# Fitting a nanobody to a helix and loop on an endonuclease

The site on this endonuclease posed a problem of mixed chemistry. A helix, a proline-rich loop and neighbouring strands placed nonpolar side chains among charged groups and exposed backbone. Covering nonpolar surface generally favours association, whereas stripping water from a polar group is costly unless a new partner replaces it. A binder had to balance the two within a small area.

The target sequence was: MKIVWHSLPDFPDYEINRMGQIRRKSTGRVLKPFDDRRGYLRVSLNGKNVKVHILVAKMFVPNPHGYPIVDHKKGNKHDNRASQLEWCTIAENTRRAHALGLYPPPQEER

The starting binder, a nanobody (VHH) of 122 residues, was: QVQLQESGGGLVQPGGSLRLSCSASGSTSSIFQLGWYRQALGKQRELVANILLAGVTNYIDSVKGRFTISRDNAKNMVYLQMNSLKPEDTAVYFCNAMTSESDDSNVVYAYWGQGTQVTVSS

Here is the predicted structure of the unmutated complex.
Amino acid sequence: MKIVWHSLPDFPDYEINRMGQIRRKSTGRVLKPFDDRRGYLRVSLNGKNVKVHILVAKMFVPNPHGYPIVDHKKGNKHDNRASQLEWCTIAENTRRAHALGLYPPPQEER
Amino acid sequence: QVQLQESGGGLVQPGGSLRLSCSASGSTSSIFQLGWYRQALGKQRELVANILLAGVTNYIDSVKGRFTISRDNAKNMVYLQMNSLKPEDTAVYFCNAMTSESDDSNVVYAYWGQGTQVTVSS
């Protein structure tokens, strides 16, 4: 199976794939993500620090119910493959965090 | 803020075709998912199809092979081509857009059109 790269609409100088890798289009260099001290990986795109799992989910993970939270199915915040992400409710995210020993409670979205 | 306006609904005989269109205006650069939902009389609103930024499409089983969702990002349009229509496709069809407030938060907003009636009757 070949790796397919897609342009990021908000960052057209960059591409992303379903494995959660982001590269600069002009050089083909894959960016090295950094941890945001809460365990989420980020990349710098045009000087803006963006969460990798949010980019992957917006590009590749269906959100048919309009859920507000992108969550890691197995709790591994460094595993940003599209297959490992899901959209969920604030309540579902809180229940998973408590089951995994993580905190805090989410805010209600309308 | 995103505003959505549907068009293309109407009355059609079984086996016929319709093409629904939805135009998005306002803060459209924040849209990451577009979709069509439908609500039949006495039923809850249900997803019909959606399309993501990468062009990934999803359909409910009852419309697979008959309906095609597509988008034109330059025009901020989403379309639903409906072929081989059946009486059970009769519903109000709603355009939907999902936006994000910030790439630094998980906040997602949903916007809805006012709906367009599709009626399939012999």

All structures and binding effects were predicted computationally, and none was measured. Residues were numbered sequentially along each chain, not by an antibody scheme.

In the starting model, the binder's second complementarity-determining region (CDR2) lay across target Met59 to Pro62. CDR1 met target Lys58, Asn63 and Trp87, the framework touched target Pro64, and CDR3 reached target residues including Arg42 and Pro68. Each trial modified the best design so far, called the current lead.

## 1. N58D and D104Y

Together, N58D and D104Y were predicted to be tolerated, with little overall change. In CDR2, Asp58 rested against target Pro62 as asparagine had. In CDR3, Tyr104 gave up the aspartate's salt bridge to target Arg42 and its backbone hydrogen bond to target Lys51, lying instead against target Phe11, Lys48 and Val50. The new packing may have offset the lost polar bonds. The starting design remained the current lead.

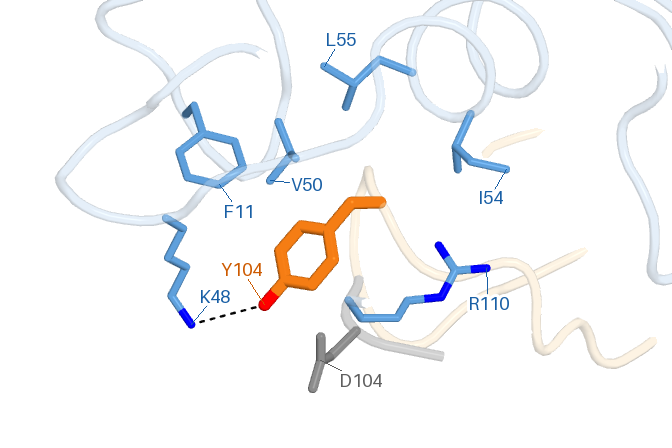
D104Y is shown near target Phe11, Lys48 and Val50, with the old binder overlaid on the new pose, the old side chain gray, the new one orange and target residues blue. These views use one predicted model apiece and draw its polar contacts as dashes; the discussion ignores those that don't recur across predictions.

## 2. N58L

With N58L, the modelled interaction got stronger. Binder Asn58 had contacted target Pro62, while leucine reached both Pro62 and Pro64. Binder Val56 also settled against target Phe60 and Pro62, although binder Leu53 lost contact with target Lys58. Proline rings offer hydrocarbon surface and no hydrogen-bond donor, which probably suited leucine better than an amide. The substitution was carried forward.

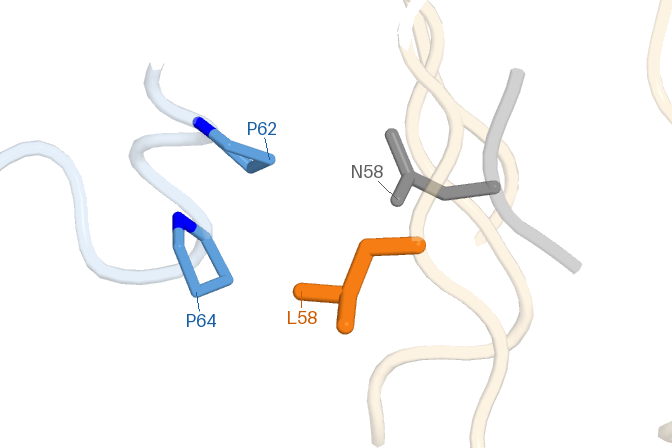
N58L is shown beside target Pro62 and Pro64.

## 3. F32I and L58D

Combining F32I with L58D gave a far poorer predicted binder. In CDR1, Phe32 had spanned target Lys58 and Trp87, but isoleucine kept only the lysine. Binder Asp58 lost the leucine's contact with target Pro64, and binder Val56 left target Pro62. Gains elsewhere, including a salt bridge from binder Asp103 to target Lys48, did not compensate. Both substitutions reduced nonpolar packing, so either could have contributed. Neither was kept.

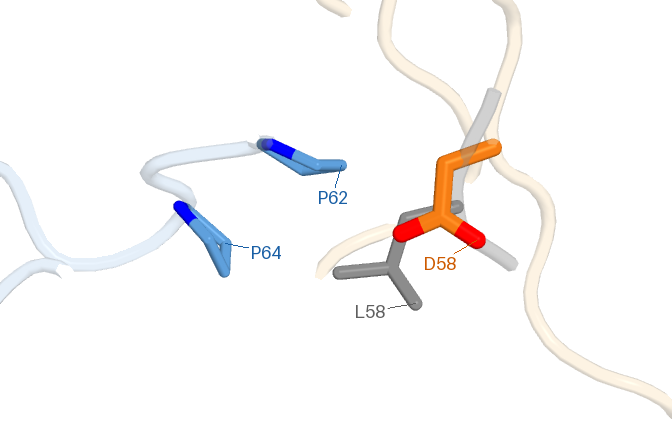
L58D is shown with target Pro62 and Pro64.

## 4. V107R

The CDR3 substitution V107R was predicted to be advantageous. Valine had made no consistent contact with the target, and arginine only grazed target Pro68, while binder Asn106 gained packing against target Ile69. These small changes did not clearly explain the result, although a charged side chain may have suited a position at the edge of the interface. The variant became the current lead.

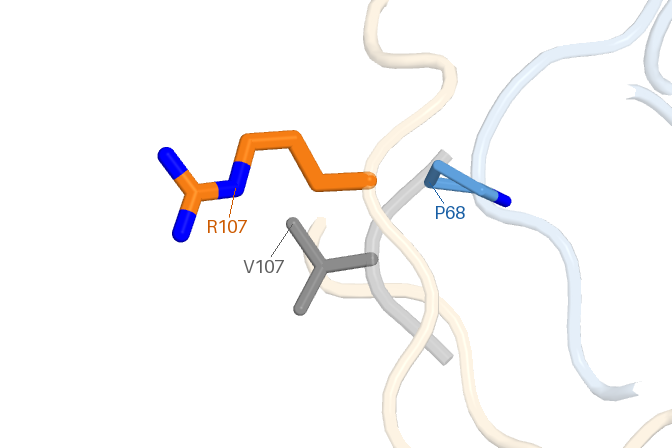
V107R is shown near target Pro68.

## 5. N50I

N50I left predicted binding about the same. In CDR2, Asn50 had only brushed target Asn63 and Pro64. Isoleucine packed against that proline, but binder Leu47 lost its own contact with it, and binder Asn106 parted from target Ile69. One nonpolar contact appeared to have replaced another, and the current lead kept Asn50.

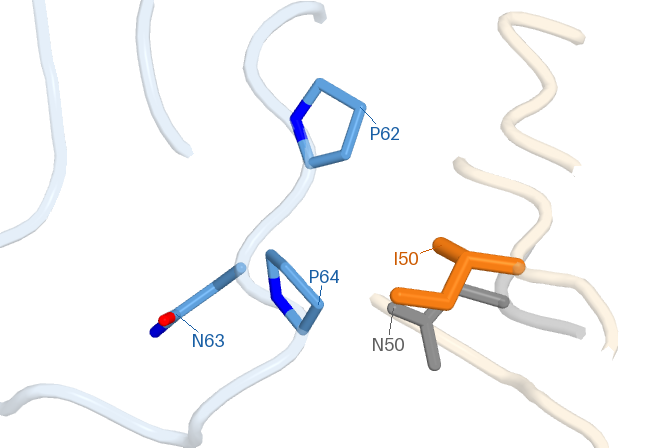
N50I is shown alongside target Pro62, Asn63 and Pro64.

## 6. S100M and S102T

A better predicted binder resulted from S100M and S102T, both in CDR3. Binder Ser100 had formed a hydrogen bond to target Lys58, whereas methionine nestled against target Ile54, Lys58 and Trp87. Binder Thr102 made no lasting contact, where serine had skimmed target Lys58. A close approach of like charges, binder Asp103 and target Asp10, also disappeared.

The long, flexible methionine plausibly gained more from covering nonpolar surface than serine had from its hydrogen bond, but its effect was not isolated. Both substitutions were carried forward.

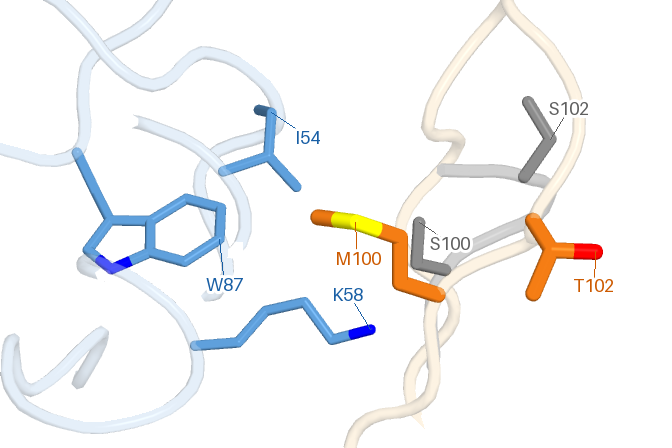
S100M and S102T are shown with target Ile54, Lys58 and Trp87.

## 7. F32L and L53F

The modelled interaction got much weaker with F32L and L53F, and the binder shifted on the target. Binder Leu32 lost the phenylalanine's contact with target Trp87 and lay against target Pro9, Lys58 and Met59. In CDR2, Phe53 retained target Pro9 but lost Met59, a partner that binder Leu52 and Ala54 also lost.

Binder Gln33 and Tyr37 found new hydrogen bonds to the target backbone, apparently too little to make up for the disturbed packing. The pair was discarded, and this trial alone could not apportion the loss.

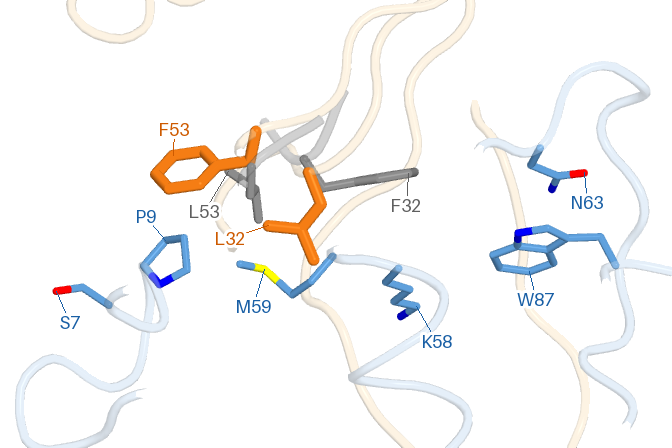
F32L and L53F are shown among target Pro9, Lys58, Met59 and Trp87.

## 8. L52E

L52E was predicted to be severely damaging. In CDR2, Leu52 had covered target Met59, Phe60, Val61 and Pro62. The glutamate variant could not be placed reliably on the target, so its contacts were unknown. A likely cause was the cost of burying a carboxylate against a nonpolar patch. The current lead stood.

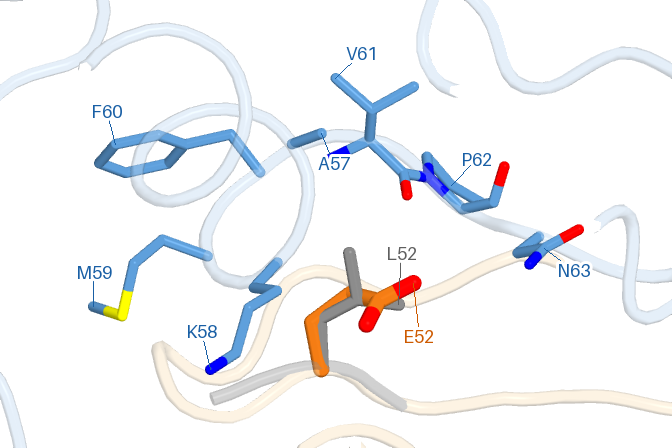
L52E is shown near target Met59 to Pro62, with the variant superimposed on the earlier design's pose.

## 9. F32L

On its own, F32L produced a far poorer predicted binder. Where binder Phe32 had rested on target Lys58 and Trp87, the leucine variant yielded no trustworthy arrangement of the complex. Hydrophobicity alone therefore seemed insufficient, and the reach and flat face of the ring probably mattered. This substitution could have accounted for the loss in trial 7, though that did not show L53F to be harmless. Phenylalanine was retained.

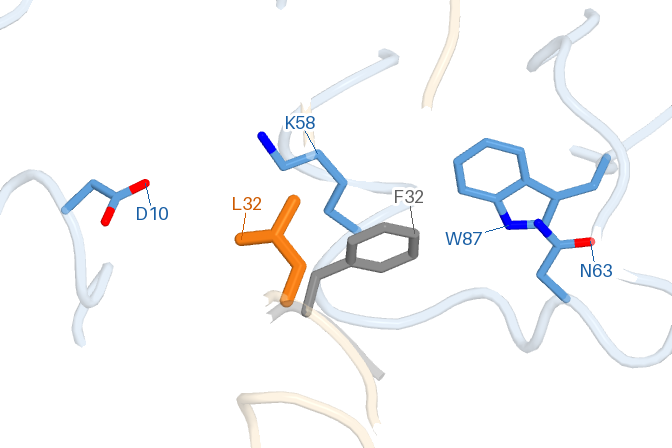
F32L is shown with target Asp10, Lys58, Asn63 and Trp87.

## 10. L52I and L58I

Introducing L52I and L58I made the modelled interaction much weaker. Binder Ile52 touched the same stretch as leucine, target Met59 to Pro62. Binder Ile58 kept target Pro62 but lost Pro64, and binder Val56 separated from target Phe60. Isoleucine branches closer to the backbone than leucine, so the loss suggested a sensitivity to shape at one or both positions. Both leucines stayed.

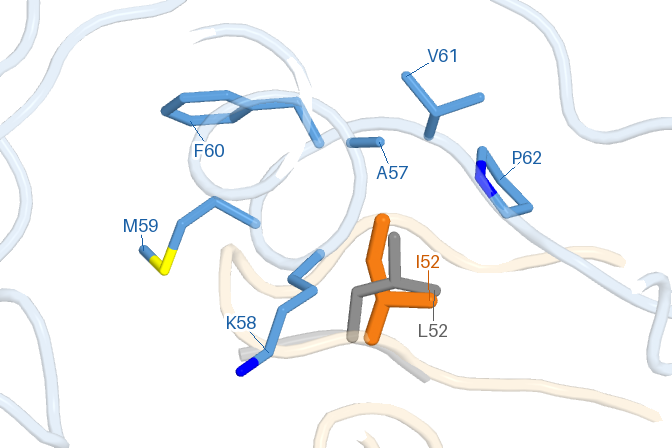
L52I is shown against target Ala57 to Pro62.

## 11. L52M and D104E

The pair L52M and D104E was predicted to be tolerated, without a clear gain. Binder Met52 held target Val61 and Pro62 but relinquished Met59 and Phe60. Binder Asp104 made only glancing contact with target Arg42 and Lys51 in the current lead, and the longer glutamate formed a salt bridge with that arginine. The two effects may have cancelled, or each may have been small. Neither substitution was adopted.

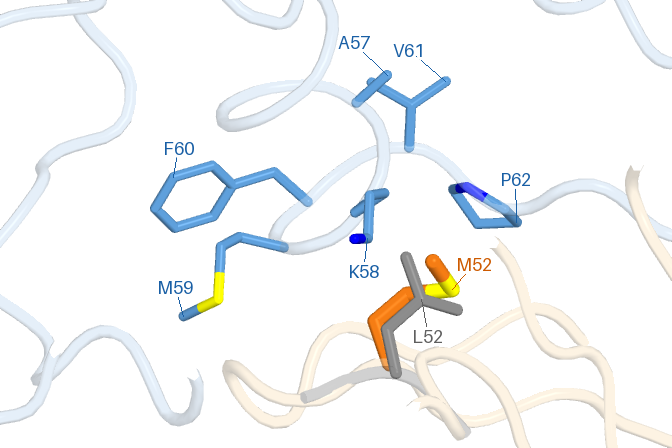
L52M is shown with target Met59, Phe60, Val61 and Pro62.

## 12. F32L and M100N

F32L with M100N was predicted to be highly damaging. Binder Phe32 and Met100 had shared target Lys58 and Trp87, with the methionine also reaching target Ile54, and no dependable binding geometry emerged after their replacement. A short, polar asparagine would be expected to cover this surface poorly. However, F32L had already caused a large loss alone, so the effect of M100N could not be judged. The variant was set aside.

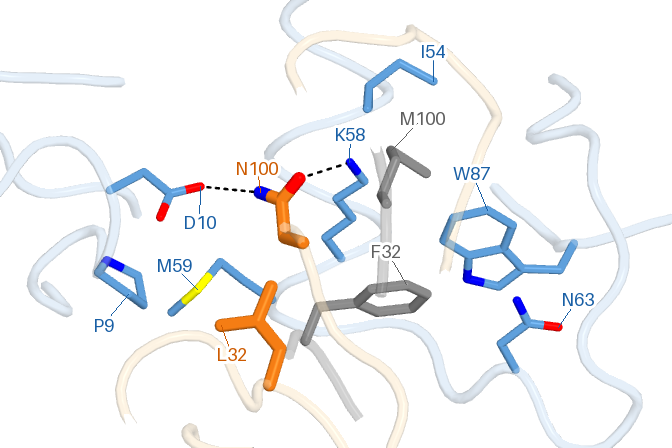
M100N and F32L are shown around target Ile54, Lys58 and Trp87.

## 13. M98L and N106A

The modelled interaction got stronger when M98L and N106A were made in CDR3. Binder Leu98 kept the methionine's contact with target Gly66 and added target Asn63. Binder Asn106 had been lying against target Ile54, whereas alanine only lightly touched target Pro68. Nearby, binder Val108 gained target Tyr67. A closer fit along the target loop may have explained the improvement, though neither substitution was tested alone. Both entered the current lead.

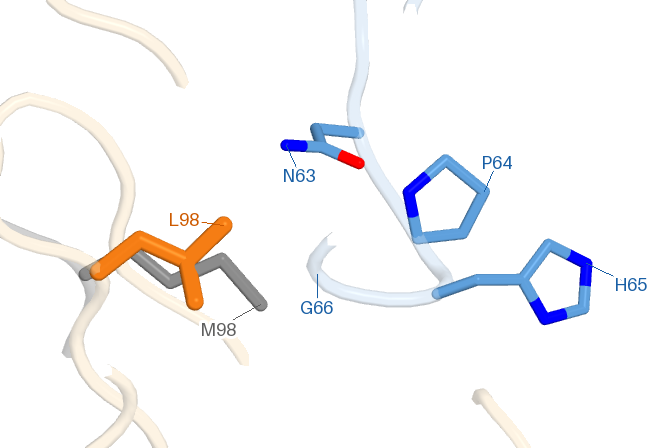
M98L is shown beside the target loop from Asn63 to Gly66.

## 14. A54H

A54H gave a poorer predicted binder. Like alanine, histidine at this CDR2 position contacted target His6, Met59 and Phe60. It also hydrogen-bonded to the backbone of target Met59, in place of the alanine's backbone-to-backbone bond, while binder Leu52 lost contact with that methionine. The bulkier ring may have disturbed the close approach of CDR2, and alanine was kept.

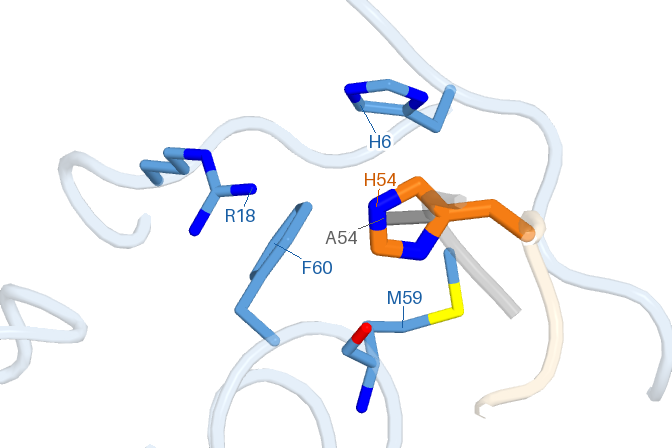
A54H is shown with target His6, Arg18, Met59 and Phe60.

## 15. N50R and L53Y

With N50R and L53Y, the modelled interaction became far weaker. Binder Arg50 pressed against target Asn63 and Pro64, which asparagine had scarcely reached, and binder Tyr53 kept the leucine's partners, target Pro9 and Met59. Binder Gln33 gained contacts with target Val61 and Pro62. However, binder Leu47 lost target Pro64, and the backbone hydrogen bond between binder Ala54 and target Met59 disappeared. One or both larger side chains may have pushed CDR2 out of register. The pair was rejected.

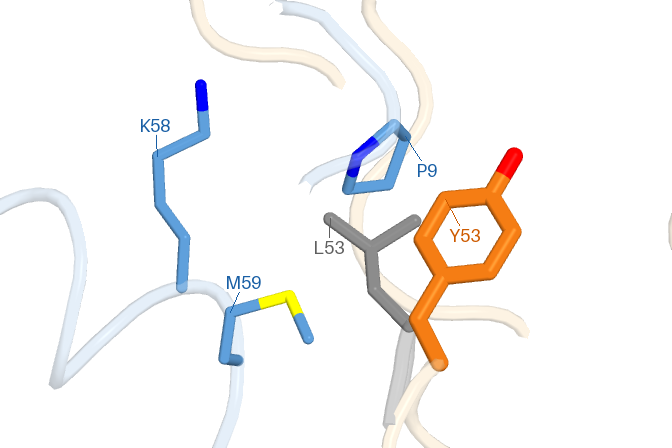
L53Y is shown near target Pro9, Lys58 and Met59.

## 16. L52F

L52F was predicted to be strongly damaging. Of the patch that leucine had covered, target Met59 to Pro62, phenylalanine contacted only the proline. Binder Val56 lost target Phe60, although binder Leu53 regained target Lys58. The rigid ring probably could not settle where leucine had, and the current lead was unchanged.

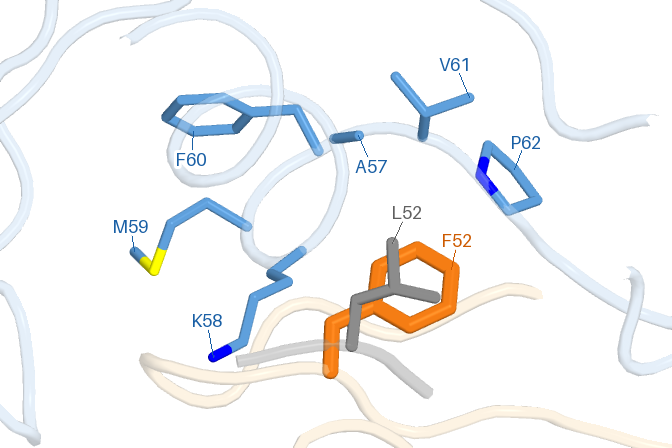
L52F is shown alongside target Ala57 to Pro62.

## The final design and the preferences of the site

The best design came from trial 13 and carried N58L, M98L, S100M, S102T, N106A and V107R. It was a far better predicted binder than the starting nanobody, and its interface was modelled with confidence.

Its sequence was: QVQLQESGGGLVQPGGSLRLSCSASGSTSSIFQLGWYRQALGKQRELVANILLAGVTLYIDSVKGRFTISRDNAKNMVYLQMNSLKPEDTAVYFCNALTMETDDSARVYAYWGQGTQVTVSS

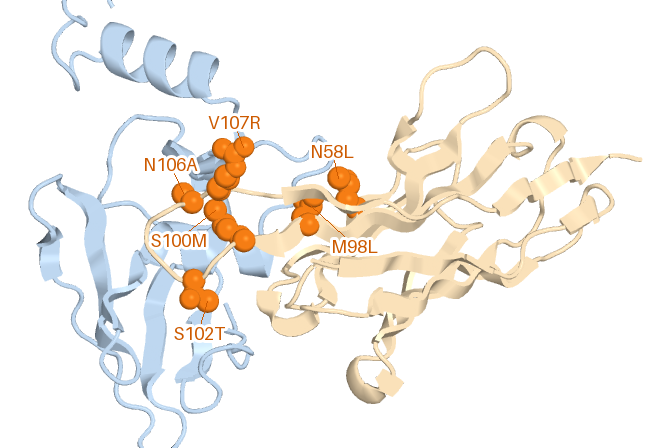
The whole final complex is shown with the target pale blue, the binder pale orange and the side chains that differ from the start as orange spheres.

The predictions favoured closely fitted nonpolar side chains on two target surfaces. Along target Met59 to Pro64, they favoured leucines at binder positions 52 and 58, with a small Ala54 bonded backbone to backbone with target Met59. Binder Leu53 also stayed, though its alternatives were tried only in pairs. Around target Ile54, Lys58 and Trp87, they favoured the binder's aromatic Phe32 and, less certainly, its flexible Met100.

Polar contacts complemented this packing. Binder Gln33 and Tyr37 hydrogen-bonded to the backbone of target Asn63 and Pro64, and binder Asp104 paired with target Arg42, although that position appeared permissive. Near target Asn63 to Pro68, the models favoured binder Arg107 and the combination of Leu98 with Ala106, alongside the unchanged Val108.

The predictions argued against a negative charge or an aromatic ring at binder position 52, loss of the ring at 32, added bulk at 54, and isoleucine at 52 and 58 together. Additional hydrogen bonds or salt bridges did not improve variants that had lost central packing, so the models favoured preserving that fit before adding polar contacts around it.